# Refining a minibinder against a Trm112 family protein

The binder covers a mixed surface on a Trm112 family protein from Flavobacteriales. Nonpolar side chains near the target's amino terminus join a largely hydrophobic loop from the middle of the chain, with charged residues around them. All structures and outcomes here are computed predictions, and none has been confirmed by experiment.

Target sequence: MQKLMLNKLCCPMDKSELHIEIYKEDETGEVLEGMMTCPDCKRYYPIIYSIPIMTPDDYRQKELEAPMLKRWGLEMDASKPETFQLASSSHVAIEK

Starting binder, 94 residues: QNAVDLIEELVEKFNFSERQKRIIYKVIRIAKEGYEKFSKKVIEYIKKNEDKLTKKERKLIEDVYFLLNSPGSFKSYKEYLKFAIKILKEYANQ

Computed backbone of the complex, before any changes:
Amino acid sequence: MQKLMLNKLCCPMDKSELHIEIYKEDETGEVLEGMMTCPDCKRYYPIIYSIPIMTPDDYRQKELEAPMLKRWGLEMDASKPETFQLASSSHVAIEK
Amino acid sequence: QNAVDLIEELVEKFNFSERQKRIIYKVIRIAKEGYEKFSKKVIEYIKKNEDKLTKKERKLIEDVYFLLNSPGSFKSYKEYLKFAIKILKEYANQ
Repeated sequence: MQKLMLNKLCCPMDKSELHIEIYKEDETGEVLEGMMTCPDCKRYYPIIYSIPIMTPDDYRQKELEAPMLKRWGLEMDASKPETFQLASSSHVAIEK
Repeated sequence: QNAVDLIEELVEKFNFSERQKRIIYKVIRIAKEGYEKFSKKVIEYIKKNEDKLTKKERKLIEDVYFLLNSPGSFKSYKEYLKFAIKILKEYANQ
């Protein structure tokens, strides 16, 4: 997904502007792997294999997402399993 | 649903190549099989055909997937519609 397109997206729950972190891009600057987070509702929307995963909760596939979160040093908040929010300690793991 | 109908309508209005139409309708067919596994099946489709797809064709798959999956990620339906028309028209014009 092109960065310019990602910057136009908003949180599907509250329309807030998303914070975007890029983990992998190709030689043209296309985002292959990344994470979008809503600053208001704290929900996360991963980018996996160039695909932003912004589907409704019932269609989200934890089996697809969990290995990628682990690769990025992130973890789903286990205390809120149905909300797709990151564990607070996950952000510290990236800043080593 | 509404996103599928929109994309099918735009495919009829714009001059896509037969290969582009085949790609677009493949992604639509995956969506019609159920949104439950849509993301996973699209990723599998890209991975299995990675050697046979040009960069533009791969981006077409990604953009059609996104249009089908993310109408709610725009500020309004008007913004979504403008985006969908612009993106698909660019592929049709090459």

At the outset, binder helix 3 lies against target I48, Y49 and L64. Helix 4 runs from the target's acidic E27 and E30 across S50, I51 and P52, also reaching M1 and L9. The following loop makes backbone hydrogen bonds to target C10 and K15, and helix 5 covers target M5. Each round makes a mutation in the binder and compares the result with the running best, initially the starting design.

## Round 1: K13S

K13S leaves the ranking essentially unchanged. Neither lysine nor serine at this helix 1 position makes a steady contact with the target. A salt bridge elsewhere, between binder K55 and target E27, disappears at no evident cost. The starting design remains the running best.

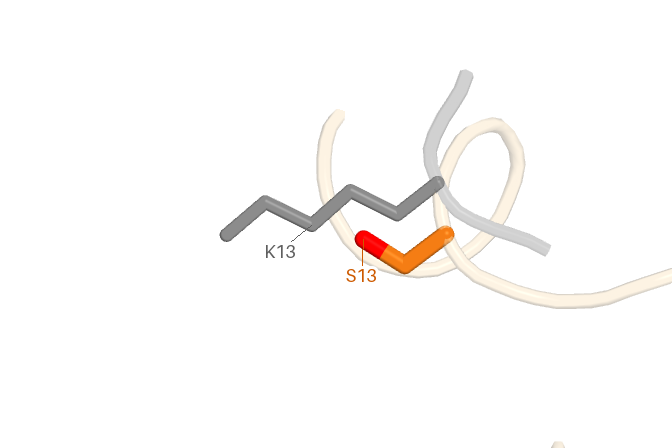
K13S, with the old side chain gray and the new one orange; target residues, blue in close-ups, are too distant to appear here. These views use one predicted model apiece and draw its polar contacts as dashes; some don't hold up in repeat predictions, and the text doesn't count them.

## Round 2: I46V

With I46V, the design ranks about the same. Isoleucine in helix 3 rests against target Y49, whereas valine, one carbon smaller, has no steady partner. Binder E50 also loses its hydrogen bond to that tyrosine, suggesting that neither contact is decisive. I46 stays.

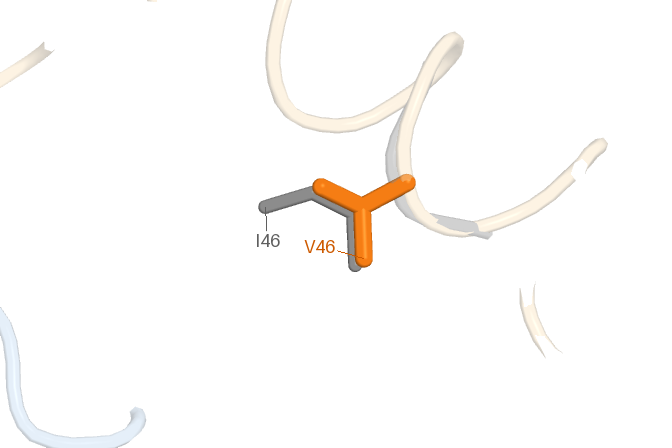
I46V, with the old binder laid onto the new pose and no target residue near enough to draw.

## Round 3: F66L

F66L ranks far better and becomes the running best. Phenylalanine in helix 4 contacts target M1, L9 and P52; leucine keeps M1 and L9 but releases P52. Meanwhile, binder I43 and I46 reach target I51, and binder S39 gains a hydrogen bond to target T55.

A plausible inference is that the smaller hydrophobic side chain lets helix 3 settle against the target loop. The gain comes even though binder K59 loses its packing and salt bridge with target E30.

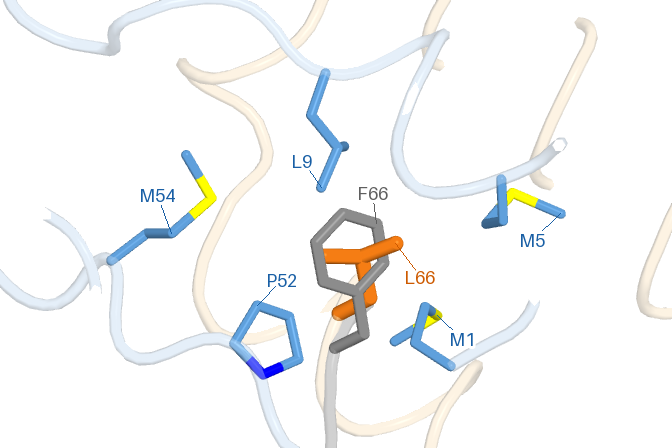
F66L among target M1, M5, L9, P52 and M54.

## Round 4: K75R

K75R makes no appreciable difference and is set aside. Both lysine and arginine in this binder loop merely graze target C10 and K15, so the exchange preserves the positive charge without adding an interaction.

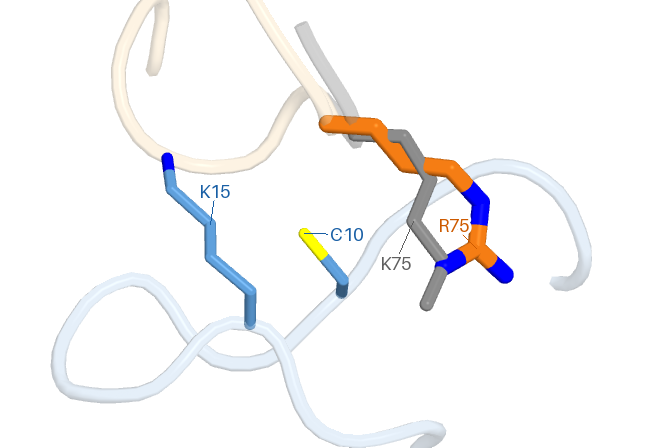
K75R beside target C10 and K15.

## Round 5: K59R

The modelled interface improves with K59R, which joins F66L in the running best. Lysine at this helix 4 position contacts only target Q2. Arginine keeps that contact, lies against target E30 and restores the salt bridge to it, probably helped by its longer reach and broad guanidinium group.

Elsewhere, binder K55 gains a salt bridge to target D26, binder E36 meets target Y59, and binder F83 meets target K8. These shifts may also contribute.

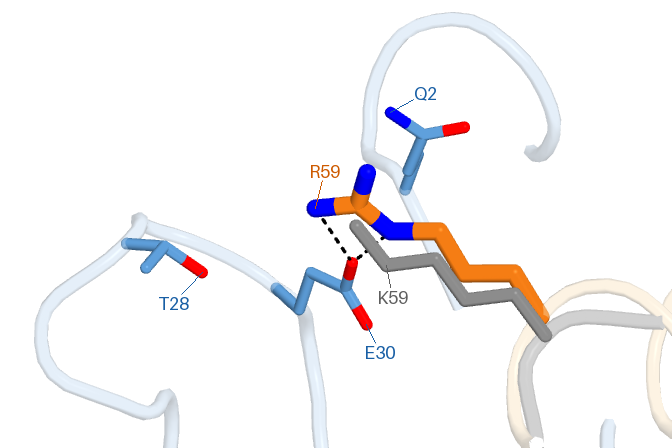
K59R with target Q2, T28 and E30.

## Round 6: E62Q

E62Q ranks worse, so glutamate stays. From helix 4, E62 contacts target M1 and I51 and forms hydrogen bonds with target S50 and the M1 backbone, but it lies near the like charge of target E30.

Glutamine replaces that apparent repulsion with a hydrogen bond, yet retains only I51 of the other partners. Binder R58 also loses its hydrogen bond to target S50, and binder R59 its packing against target E30. Relieving the charge conflict seems not to repay the disturbance to this network.

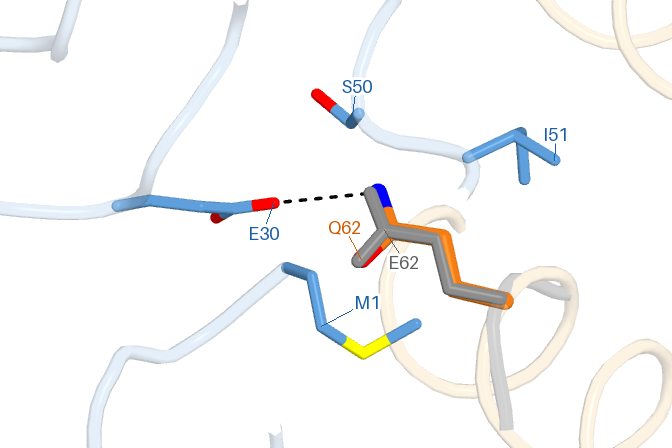
E62Q with target M1, E30, S50 and I51.

## Round 7: S70D

The ranking holds steady with S70D, which is not carried forward. Serine in this binder loop brushes target M54, and aspartate adds only a glancing contact with target P12. Binder L66 gains contact with target P52, while binder S39 loses its hydrogen bond to target T55.

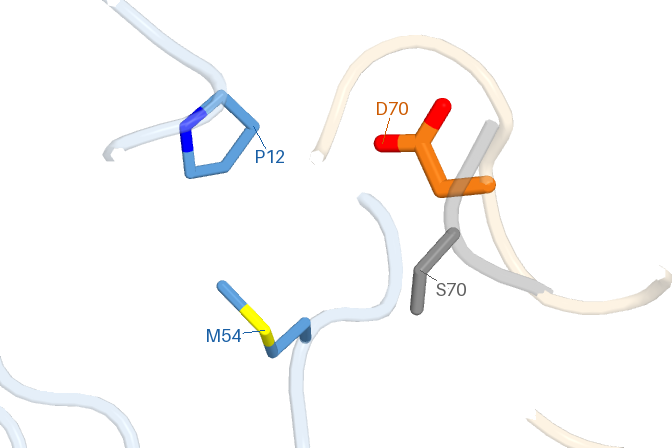
S70D near target P12 and M54.

## Round 8: K47L

K47L ranks level with the running best, which keeps its lysine. Either side chain at this helix 3 position leans against target Y49, suggesting that the contact depends on hydrocarbon more than on charge. The hydrogen bond from binder E62 to the target M1 backbone is lost without an evident penalty.

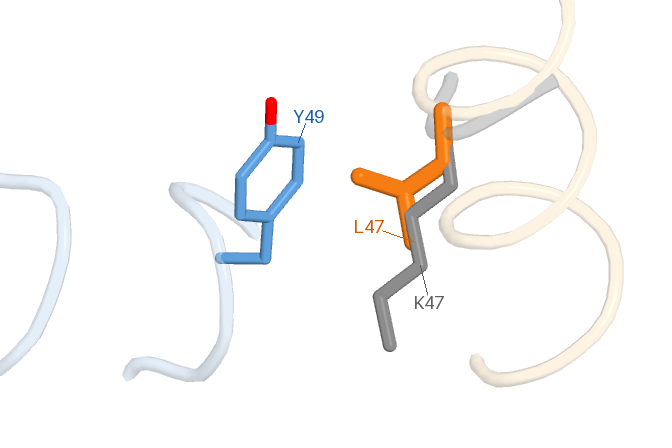
K47L beside target Y49.

## Round 9: K75S

Little changes with K75S, and K75 is retained. Serine, like lysine and arginine, only skims target C10 and K15. Neither length nor positive charge appears important at this loop position.

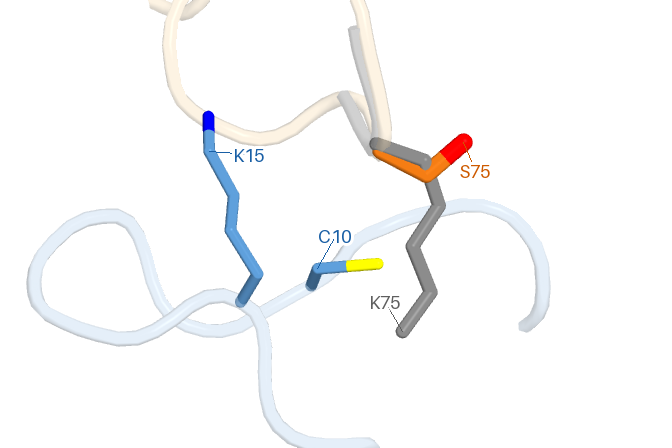
K75S near target C10 and K15.

## Round 10: E62A

E62A ranks about the same and is not adopted. Alanine removes the glutamate's charge and hydrogen bonds, leaving faint contacts with target M1, S50 and I51. Binder I46 and E50 let go of target Y49, and binder R58 loses its bond to target S50.

In exchange, binder K55 forms a salt bridge with target E27, and binder R59 a hydrogen bond with target T28. These gains and the relief of repulsion may offset the losses. Because the R58 bond disappears here too, its loss alone is unlikely to explain the glutamine result.

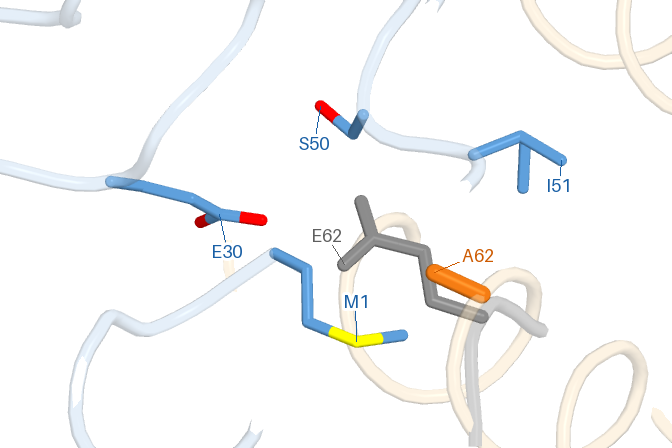
E62A with target M1, E30, S50 and I51.

## Round 11: Y65K

Y65K has no clear effect on the ranking, so Y65 remains. The helix 4 tyrosine lies against target I51 and P52 and forms a hydrogen bond with the P52 backbone. Lysine keeps only the I51 contact, presumably through its hydrocarbon stem. Hydrogen bonds from binder S39 to target T55 and binder E62 to target S50 also vanish. The contacts do not explain why this costs so little.

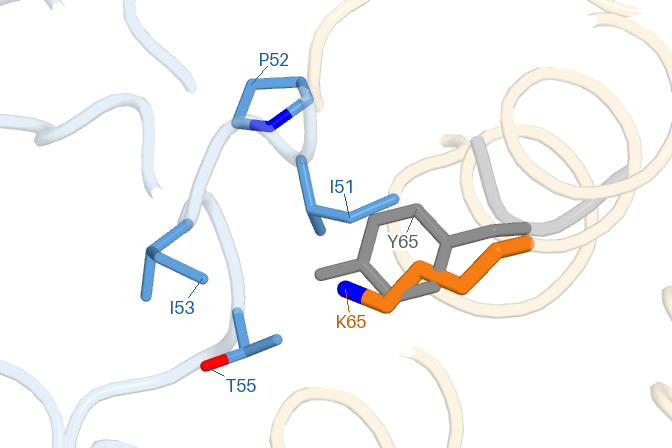
Y65K with target I51, P52, I53 and T55.

## Round 12: R58F

After R58F, the design ranks much as before, and arginine is kept. This helix 4 mutation trades a hydrogen bond to target S50 for packing against target E30 and S50. The ring's contacts may also balance losses elsewhere: the packing of binder R59 with target E30 and of binder I87 with target M5, and the bond from binder E62 to the target M1 backbone.

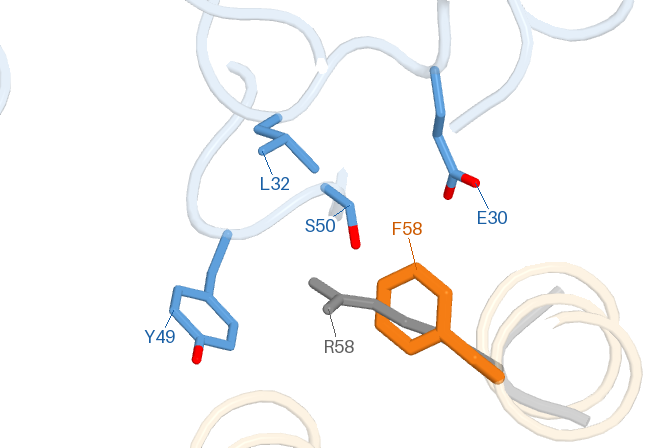
R58F with target E30, L32, Y49 and S50.

## Round 13: S39D

S39D ranks better and is carried forward with F66L and K59R. Serine in helix 3 forms a hydrogen bond with target T55; aspartate preserves it and also reaches target I53. The larger side chain may fill this spot more fully while offering a good hydrogen bond acceptor. Elsewhere, binder K55 gains a salt bridge to target E27, and binder Y65 loses its bond to the target P52 backbone.

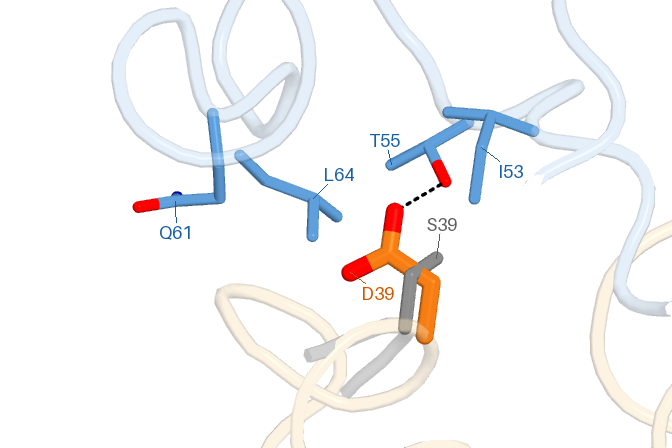
S39D with target I53, T55, Q61 and L64.

## Round 14: E36K

The charge reversal E36K leaves the ranking about where it was and is not kept. Both residues in this binder loop rest against target Y59 and make a backbone hydrogen bond to target Q61. Neither interaction requires a particular charge, which probably explains the tolerance.

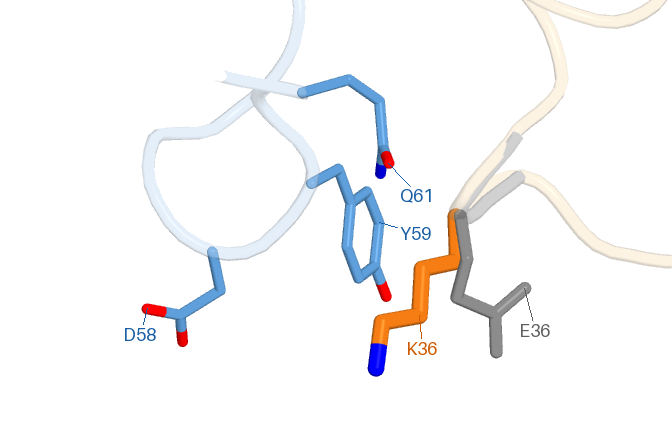
E36K with target D58, Y59 and Q61.

## Round 15: E62K

With E62K, the modelled interface deteriorates, and E62 stays. Lysine turns the like-charge pairing with target E30 into a salt bridge and still engages target S50 and I51, but it gives up target M1. Binder I43 loses target I48, binder I46 loses target I51, and binder R58 loses its bond to target S50.

Glutamine and lysine both engage target E30 and leave M1, whereas the tolerated alanine makes no bond to E30. A long side chain drawn toward that glutamate may therefore unsettle its neighbours.

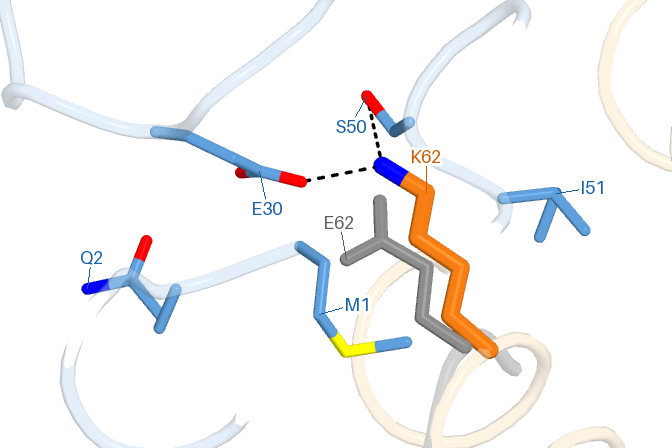
E62K with target M1, Q2, E30, S50 and I51.

## Round 16: R59K

The reversion R59K ranks worse, so the running best keeps arginine. Lysine still lies against target Q2 and E30, but the salt bridge to E30 is gone. No other contact changes, which supports the inference that this bridge underlies arginine's advantage.

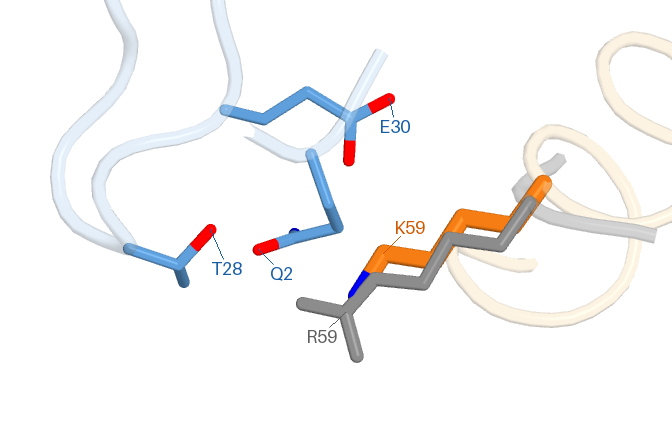
R59K with target Q2, T28 and E30.

## Round 17: I87L

I87L is neutral in the ranking and is not adopted. Both isomers cover target M5 from helix 5, so this hydrophobic contact seems indifferent to where the side chain branches.

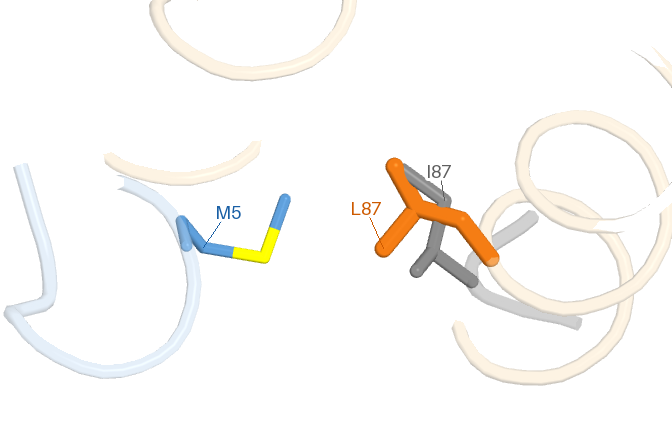
I87L beside target M5.

## The final design: S39D+K59R+F66L

The best design overall carries S39D+K59R+F66L. It ranks far better than the start, and its interface is predicted with confidence.

Final sequence: QNAVDLIEELVEKFNFSERQKRIIYKVIRIAKEGYEKFDKKVIEYIKKNEDKLTKKERRLIEDVYLLLNSPGSFKSYKEYLKFAIKILKEYANQ

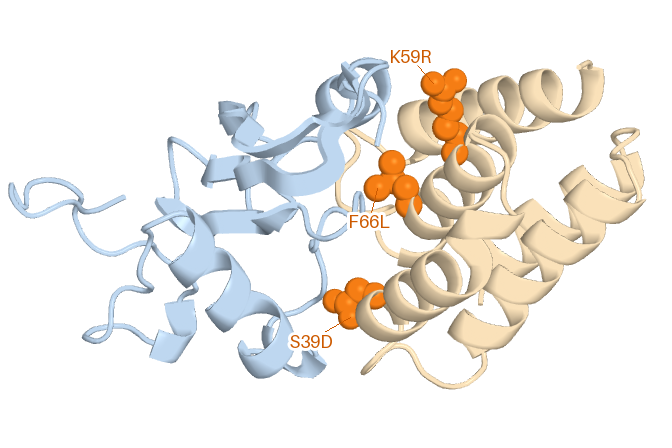
The final complex, with the target pale blue, the binder pale orange and the side chains of S39D+K59R+F66L as orange spheres.

## What this target wants from a binder

The predictions favor a hydrophobic centre with well-matched side chain sizes. Above all, they prefer leucine to phenylalanine at binder position 66, against target M1 and L9. Binder V42, I43, I46 and Y65 gather around target I51, binder F83 and I87 cover target M5, and the backbone of binder residues 72 to 74 bonds to target C10 and K15. Many of these supporting positions remain untested.

Among polar contacts, the predictions favor arginine at binder position 59, bridging to target E30, and aspartate at 39, meeting target I53 and T55. Binder positions 13, 36, 46, 47, 58, 65, 70, 75 and 87 tolerate the substitutions tried, without benefit.

The choices to avoid are phenylalanine at 66, lysine at 59, and glutamine or lysine at 62, where glutamate and alanine rank alike. On this surface, an attractive new charge pair can still lower the predicted quality of the interface, so each must be weighed against the contacts it displaces.